Designing a minibinder against a bacterial DUF4254 domain-containing protein

Our target was a bacterial DUF4254 domain-containing protein: MDKALRIELLRRWLLVVFPSYLRYLSMLDKNRVWLDRFPLDRRTLVQRVLDEETAYCQRLADELEALGEYPELASYPEDAGRLNYLEMAVALQKTVERLEINVRRLSADRAEAAQDQAMAELLEDGIALLQRHIEELKPFALQWSSNASAT

We began with this minibinder: SREEKRNKFVREQLEKLLERIEELNASGSSDIQLRAFIAEQVKFYAKFAGDTKNAALVEEILELAEQ

The two are predicted to dock like this:
């Protein structure tokens, strides 16, 4: 794989994974929006998801540095601020939807990197990570939707 | 060295973040989300590089971000 393309992929996924919707939401007013309503084990789950995102970003940053490049972190997109005004269930659903989009994009990039074993493994680990996070976070969205229907 | 380049880059990023938080404090802005995001970026860089100058910047920025 061309060095420039390798750098582009590493930068892309660092800039996408670190400023996740979940990380943004978890920082609102000491978790007032979400975590005040969740039991402790759910707060622990959120923190573990964020820590795993950070650890993956650290791997991406290490690979960039090995290529003589430096890891930059993005500012959050302006559209993340819209999450402040959403009901908790809707904000969580949008978080899952964003992760699902990123899994599809990451899978496409992994297919393009098939000839570069080290890059393909790194992207495959990212796919597995995001898929596990989707599976862990989806029950929150379903639970909130069921409660909103209140039967 | 590679470590020296990493630490120089991290310092440059931390100095930019310090300037940003100082601007927020000088303007009287309470922008809680931006302050929290700055703190998260600082914590990320802290795990990535560990020289004494960078550690001092990290501590300073985190203290200022709580204002």
């Amino acid at each position: 794989m061309d060095k420039a393309l390798r750098i582009e992929l590493l930068r892309r996924w660092l800039l996408v994974v670190f400023p996740s919707y979940l990380r943004y939401l978890s920082m609102l007013d000491k978790n007032r929006v979400w975590l005040d309503r969740f039991p402790l084990d759910r707060r622990t789950l959120v923190q573990r998801v964020l820590d795993e995102e950070t650890a993956y970003c650290q791997r991406l940053a290490d690979e960039l540095e090995a290529l003589g490049e430096y890891p930059e972190l993005a500012s959050y997109p302006e559209d993340a601020g819209r999450l402040n005004y959403l009901e908790m269930a809707v904000a969580l659903q949008k978080t899952v939807e964003r992760l699902e989009i990123n899994v599809r994009r990451l899978s496409a990039d992994r297919a393009e990197a098939a000839q570069d074993q080290a890059m393909a493994e790194l992207l495959e680990d990212g796919i597995a990570l995001l898929q596990r996070h989707i599976e862990e976070l989806k029950p929150f969205a379903l639970q909130w939707s069921s409660n909103a229907s209140a039967t | 060295s590679r470590e020296e380049k990493r630490n120089k880059f991290v310092r440059e990023q931390l100095e930019k973040l310090l300037e940003r938080i100082e601007e927020l404090n000088a303007s009287g802005s309470s922008d809680i989300q931006l302050r929290a995001f700055i703190a998260e970026q600082v914590k990320f860089y802290a795990k990535f590089a560990g020289d004494t100058k960078n550690a001092a910047l990290v501590e300073e920025i985190l203290e200022l971000a709580e204002q």

The structures here were computed rather than measured, so every effect on binding is a prediction too.

(1) The first mutant carried Phe37→Ala and Phe48→Ile, both in the binder's second helix, and ranked about level with the starting design, which remained the incumbent. Phe37 had rested against the target's Phe18, Ala74, Ser75 and Tyr76; alanine reached only Tyr76. Phe48 had covered target Ala61 and Pro71, whereas isoleucine just grazed Gln58 and Ala61. Binder Glu40 gained packing against target Phe18 and Arg23, which may have offset the missing rings.

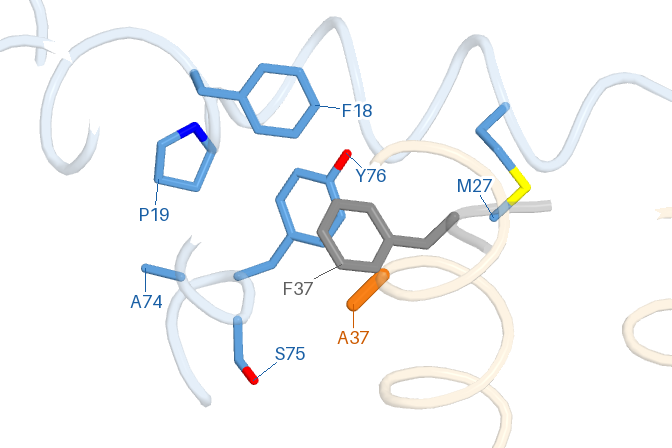
Phe37→Ala, with the old side chain gray, the new one orange, and target residues, including Phe18 and Tyr76, blue. In every panel, a dashed line is a polar contact in that particular model; the discussion ignores those that don't recur across predictions.

(2) Phe37→Asn with Phe44→Leu ranked lower. In the incumbent, Phe44, also on the second helix, sat among target Phe18, Cys57, Gln58 and Leu73. The mutant could not be placed reliably, so we can only infer that a polar amide and a smaller aliphatic group covered this largely nonpolar surface less well than the rings had.

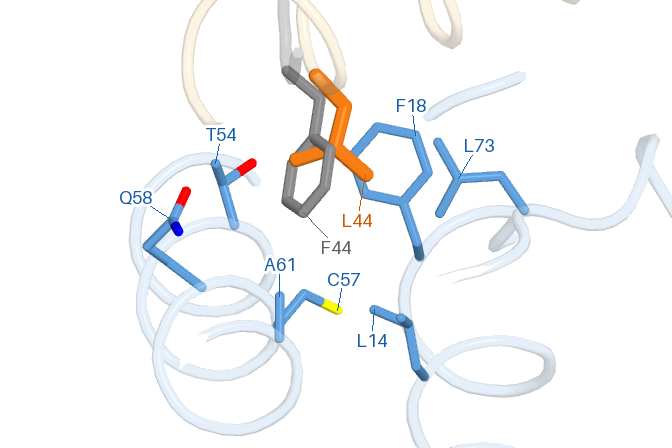
Phe44→Leu beside target Phe18, Cys57, Gln58 and Leu73.

(3) At the same positions, Phe37→Asp and Phe44→Ile were computed to be unfavorable. No dependable pose emerged. Burying a carboxylate near target Phe18 would be costly, and branched isoleucine lacks phenylalanine's reach, so either replacement could have been responsible.

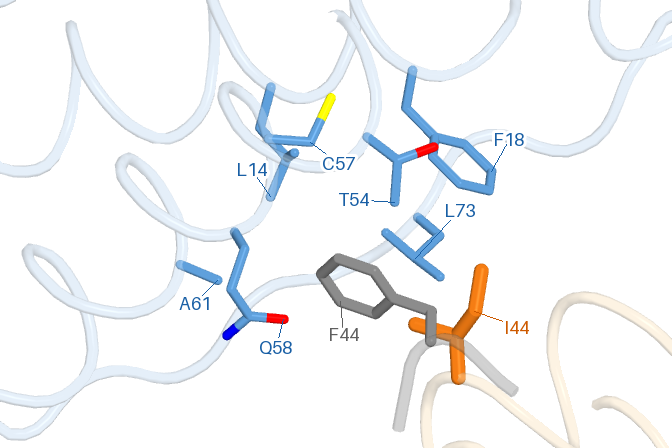
Phe44→Ile with target Leu14, Phe18, Cys57 and Leu73.

(4) Next came Phe9→Met, in the first helix, with Phe44→His, and the pair ranked below the incumbent. Phe9 had lain along the target loop of Tyr70, Pro71 and Glu72. The new contacts were uncertain, but methionine gave up a flat aromatic face, while histidine brought polarity to a position that had packed on hydrophobic side chains.

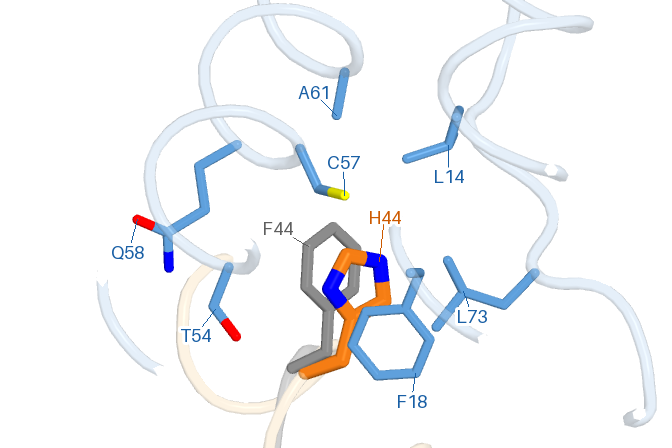
Phe44→His, laid onto the incumbent's pose, near target Phe18, Cys57 and Leu73.

(5) A single replacement in the first helix, Gln13→Tyr, also ranked lower. The glutamine had only brushed target Glu72, and the tyrosine mutant had no trustworthy placement. Perhaps a bulky ring crowded this edge of the interface, though the contacts did not settle the matter.

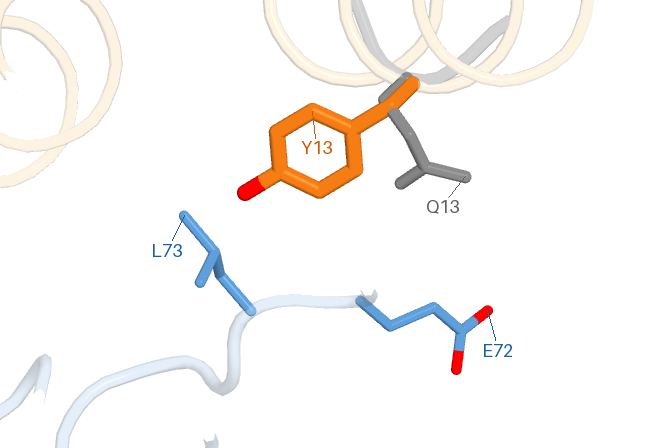
Gln13→Tyr, superimposed on the incumbent's pose, beside target Glu72 and Leu73.

(6) Together, Phe37→Lys, Gln41→Val and Phe44→Thr were computed to be unfavorable. These positions lay on successive turns of the second helix, with Gln41 against target Leu73 between the two rings. The resulting complex was too uncertain to read. Lost aromatic packing was a plausible cause, as was the modest helix-forming tendency of valine and threonine.

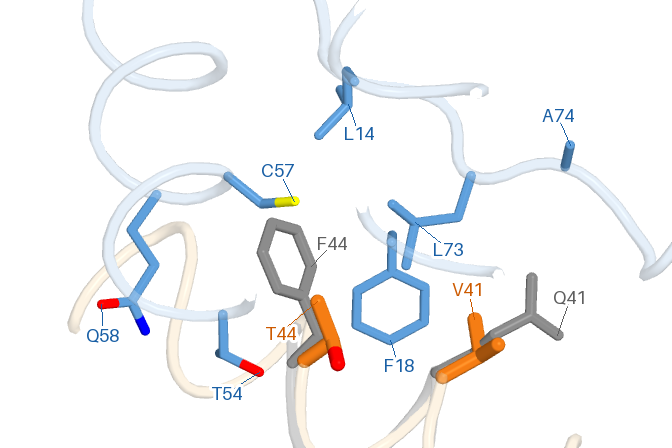
Phe44→Thr and Gln41→Val, laid onto the incumbent's pose, with target Phe18, Cys57, Leu73 and Ala74.

(7) The mutant combining Phe9→Tyr, Phe37→Leu and Phe44→Pro ranked lower. It gave no clear binding geometry. Proline was the natural suspect, since it removed the ring facing target Phe18 and Leu73 and cannot donate a helical backbone hydrogen bond, but its effect was not isolated.

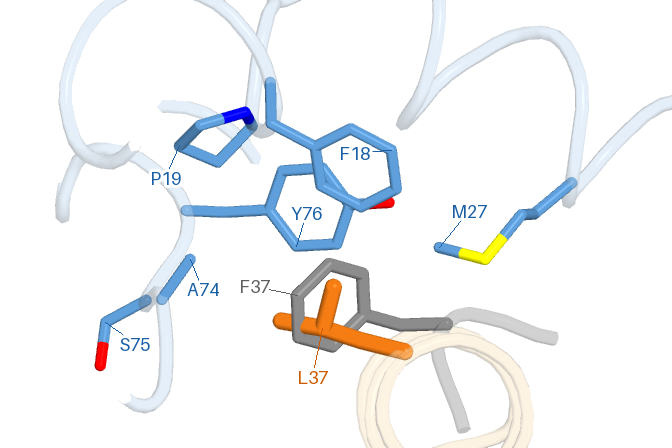
Phe37→Leu near target Phe18, Ala74, Ser75 and Tyr76.

(8) Phe44→Trp alone was computed to be roughly neutral and was not kept. The indole still met target Phe18 and Leu73, trading Cys57 and Gln58 for Ala61 and Pro71, while binder Phe37 picked up target Pro19 and Met27. The site apparently had room for a larger aromatic group without rewarding it.

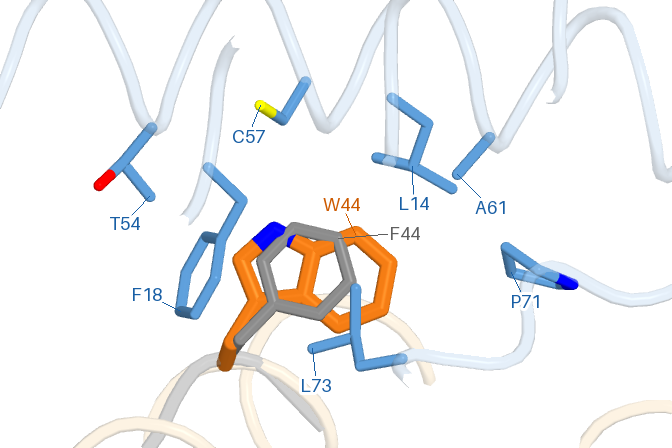
Phe44→Trp among target Phe18, Ala61, Pro71 and Leu73.

(9) With Phe9→Tyr by itself, the ranking hardly moved, and the incumbent stayed. Tyrosine kept the packing on target Tyr70 and exchanged that on Pro71 and Glu72 for a hydrogen bond to the Pro71 backbone. Binder Phe37 also reached target Pro19, and binder Gln41 bonded to the backbone of target Ala74. Hydrogen bonds must compete with water, which may explain the lack of a net gain.

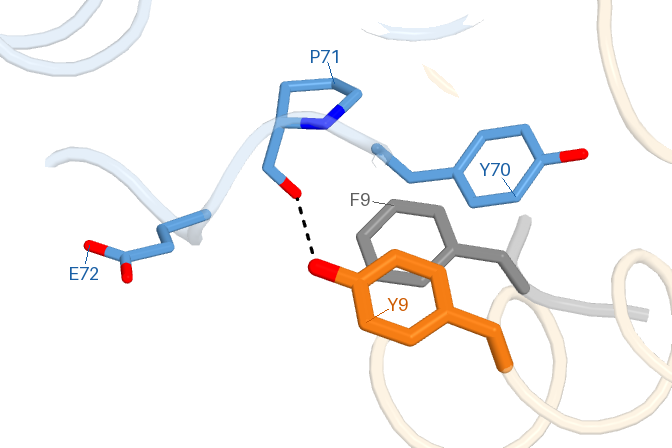
Phe9→Tyr against target Tyr70, Pro71 and Glu72.

(10) Phe9→Met with Phe48→Tyr likewise ranked about the same and was set aside. Methionine retained only Tyr70 of the target loop. Tyr48 preserved the packing on target Ala61 and Pro71 and added hydrogen bonds to Asp62 and the Gln58 backbone. Binder Tyr45 now packed against target Pro71 instead of bonding to its backbone. Gains and losses may have cancelled.

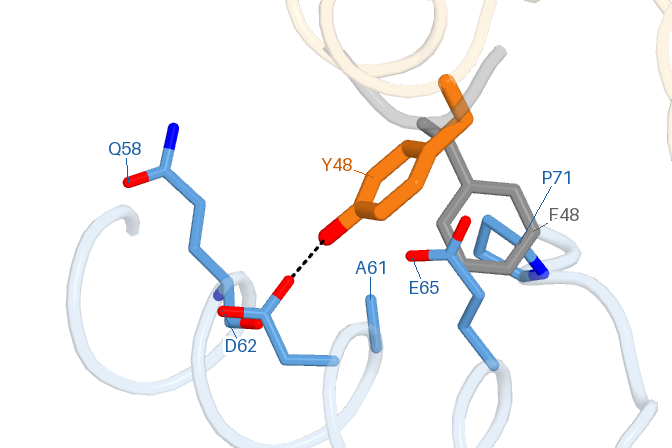
Phe48→Tyr, with the old binder laid onto the new pose, near target Gln58, Ala61, Asp62 and Pro71.

(11) Arg6→Asp, Phe9→Tyr and Gln33→His made a combination computed to be unfavorable. Arg6, in the first helix, had formed a salt bridge with target Glu65, and Gln33, early in the second, had touched target Tyr24 and Leu28. The mutant's pose was unresolved. Since Tyr9 alone had been tolerated, repulsion between the new aspartate and target Glu65 was a reasonable guess, although histidine may have contributed.

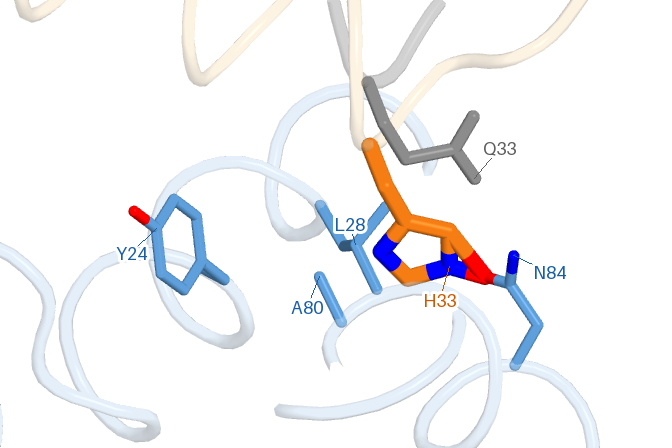
Gln33→His with target Tyr24, Leu28, Ala80 and Asn84.

(12) Arg6→Trp, Phe37→Asn and Phe44→Asn ranked lower as well. Again there was no credible complex to inspect. The mutant had lost a charged partner for target Glu65 and both rings bordering target Phe18, and small amides were presumably poor substitutes for that hydrophobic surface.

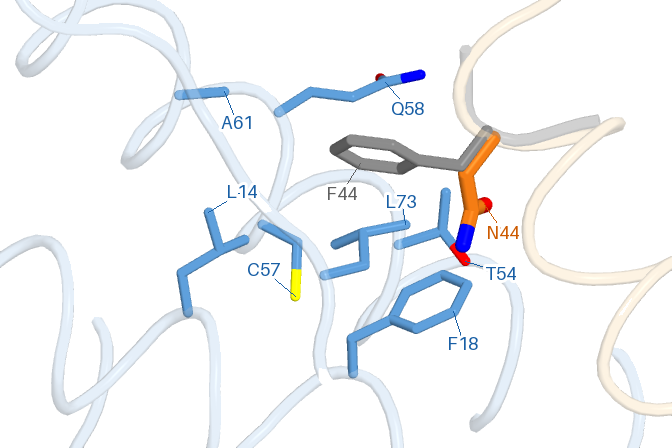
Phe44→Asn, overlaid on the incumbent's pose, beside target Phe18, Cys57, Gln58 and Leu73.

(13) Phe9→Trp with Ala36→Gly ranked higher and became the incumbent. Tryptophan lay against target Tyr70 and Pro71, giving up Glu72 but hydrogen bonding to the Pro71 backbone, a bond that binder Tyr45 lost. In the second helix, glycine barely reached target Met27, where alanine had packed, and binder Phe37 gained target Pro19. A broad ring with its own hydrogen bond donor may have suited the loop, but neither replacement was tested alone.

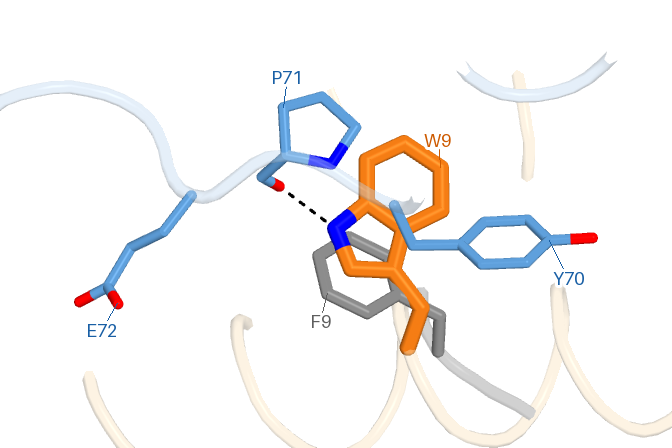
Phe9→Trp beside target Tyr70, Pro71 and Glu72.

(14) On this new background, Arg2→Ala with Phe44→Leu was computed to be unfavorable. Arg2, in the first helix, had made a salt bridge to target Glu65 and bonded through its own backbone to target Tyr70; alanine held no lasting contact. Leu44 kept target Phe18 but lost Cys57, Gln58 and Leu73. The bond from binder Trp9 to target Pro71 and a salt bridge from binder Lys16 to target Glu72 also disappeared. New contacts, such as binder Leu17 against target Leu73, evidently did not compensate.

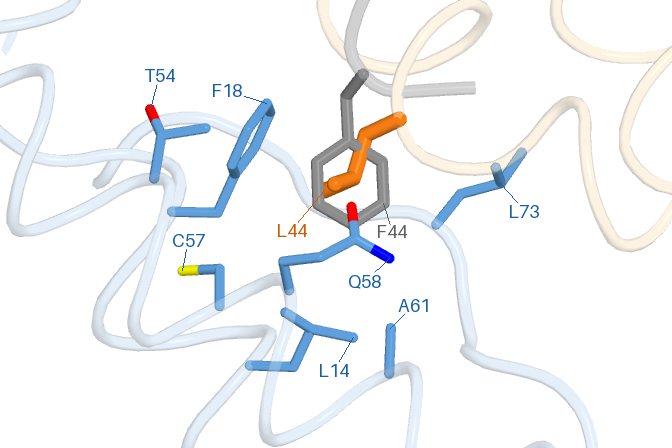
Phe44→Leu among target Leu14, Phe18, Cys57, Gln58 and Leu73.

(15) Glu66→Asn, in the third helix, ranked higher and was carried forward. Neither side chain touched the target consistently. Elsewhere, the backbone of binder Leu34 gained a hydrogen bond to target Tyr76, and binder Glu40 packed against target Arg23. Removing a negative charge might have helped indirectly, but the contacts offered no direct explanation.

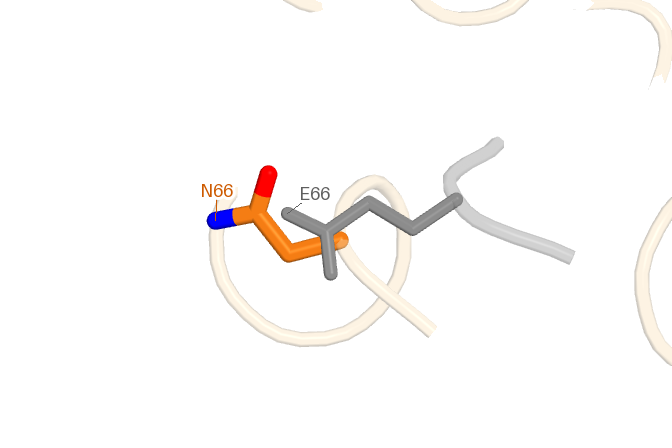
Glu66→Asn, with no target residue near enough to be drawn.

(16) Glu40→Gln with Phe44→Leu, both in the second helix, ranked far lower. Glutamine still lay against target Arg23 and Met27 and added Phe18, but being neutral, it lost the salt bridge to Arg23. Leucine again held only target Phe18, where the incumbent's ring had also reached Leu14, Cys57, Gln58, Ala61 and Leu73. The binder's Lys5, Trp9 and Lys16 lost interactions with the target loop too. Every mutant containing Leu44 had ranked lower, suggesting an underfilled site, and the broken salt bridge may have deepened the drop.

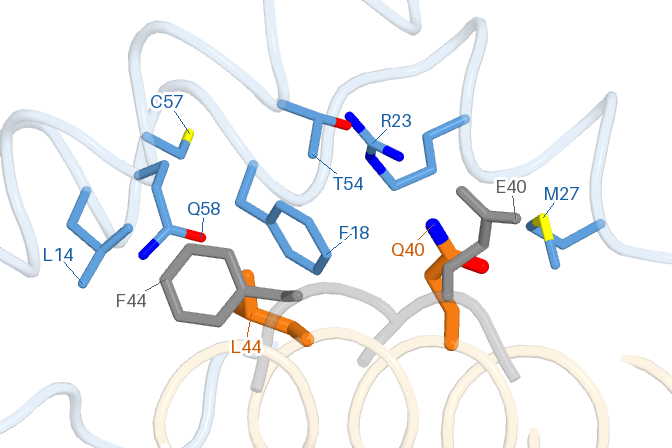
Phe44→Leu and Glu40→Gln with target Phe18, Arg23, Met27, Cys57 and Gln58.

(17) Asp31→Asn, Gln33→Leu and Phe48→Trp were computed to be favorable, and all were kept. In a binder loop, Asp31 had skimmed target Tyr76, while asparagine made no persistent contact. Leu33 offered a nonpolar side chain to target Tyr24 and Leu28 but let go of Met27 and Tyr76. Trp48 extended the old ring's packing on target Gln58 and Ala61 to Glu65 and Pro71, hydrogen bonded to Asp62, and bonded through its own backbone to Gln58. Binder Trp9 lost its bond to target Pro71 but gained packing on Glu72. The wider reach of Trp48 was an attractive explanation, though the credit could not be divided.

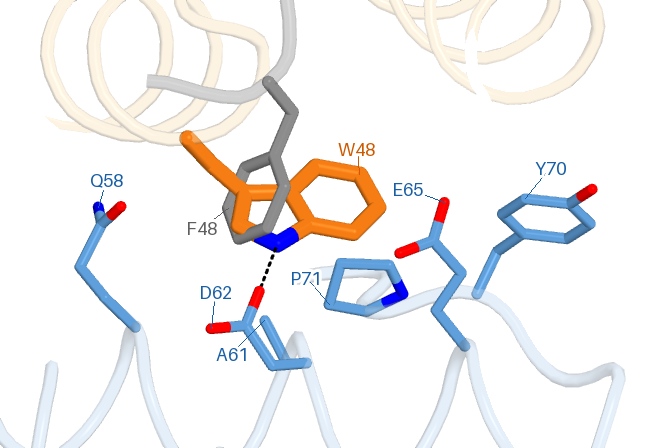
Phe48→Trp near target Gln58, Ala61, Asp62, Glu65 and Pro71.

That mutant was the best overall and ranked far higher than the starting design. It carried Phe9→Trp, Asp31→Asn, Gln33→Leu, Ala36→Gly, Phe48→Trp and Glu66→Asn, and its interface was predicted with confidence.

Its sequence was: SREEKRNKWVREQLEKLLERIEELNASGSSNILLRGFIAEQVKFYAKWAGDTKNAALVEEILELANQ

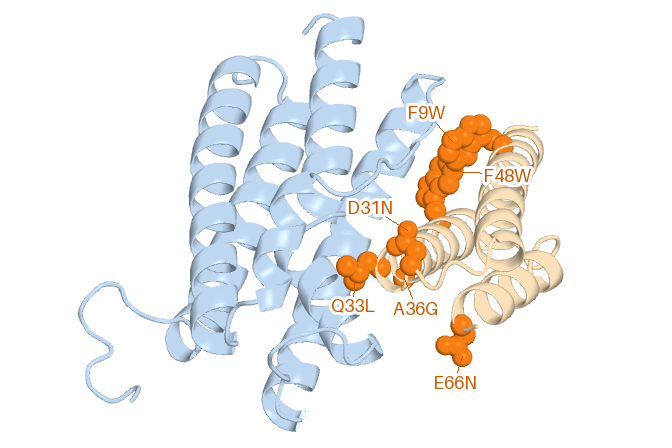
The whole final complex, with the target pale blue, the binder pale orange, and side chains that differ from the start as orange spheres.

So what did this target want from a binder? The predictions favored an aromatic face on the second helix, centered on position 44 against target Phe18 and Leu73. Phenylalanine and tryptophan served about equally there, while every mutant with anything else ranked lower, always with other replacements present. The best design placed tryptophan at binder position 9, along the target loop from Tyr70 to Glu72, and at 48, beside target Ala61 and Asp62, although smaller residues had been tolerated at both. The binder's Ile32, Leu33 and Phe37 extended the nonpolar surface, and its Gln41 and Tyr45 held target Leu73. Position 37 had accepted alanine in one pairing, so its ring seemed less essential.

Around that core, the predictions favored complementary charges, with binder Arg2 and Arg6 facing target Glu65, and binder Glu40 facing target Arg23. They argued against tyrosine at binder position 13 and, on the evidence of combined replacements, against breaking those salt bridges or putting an aliphatic, polar or helix-breaking residue at 44.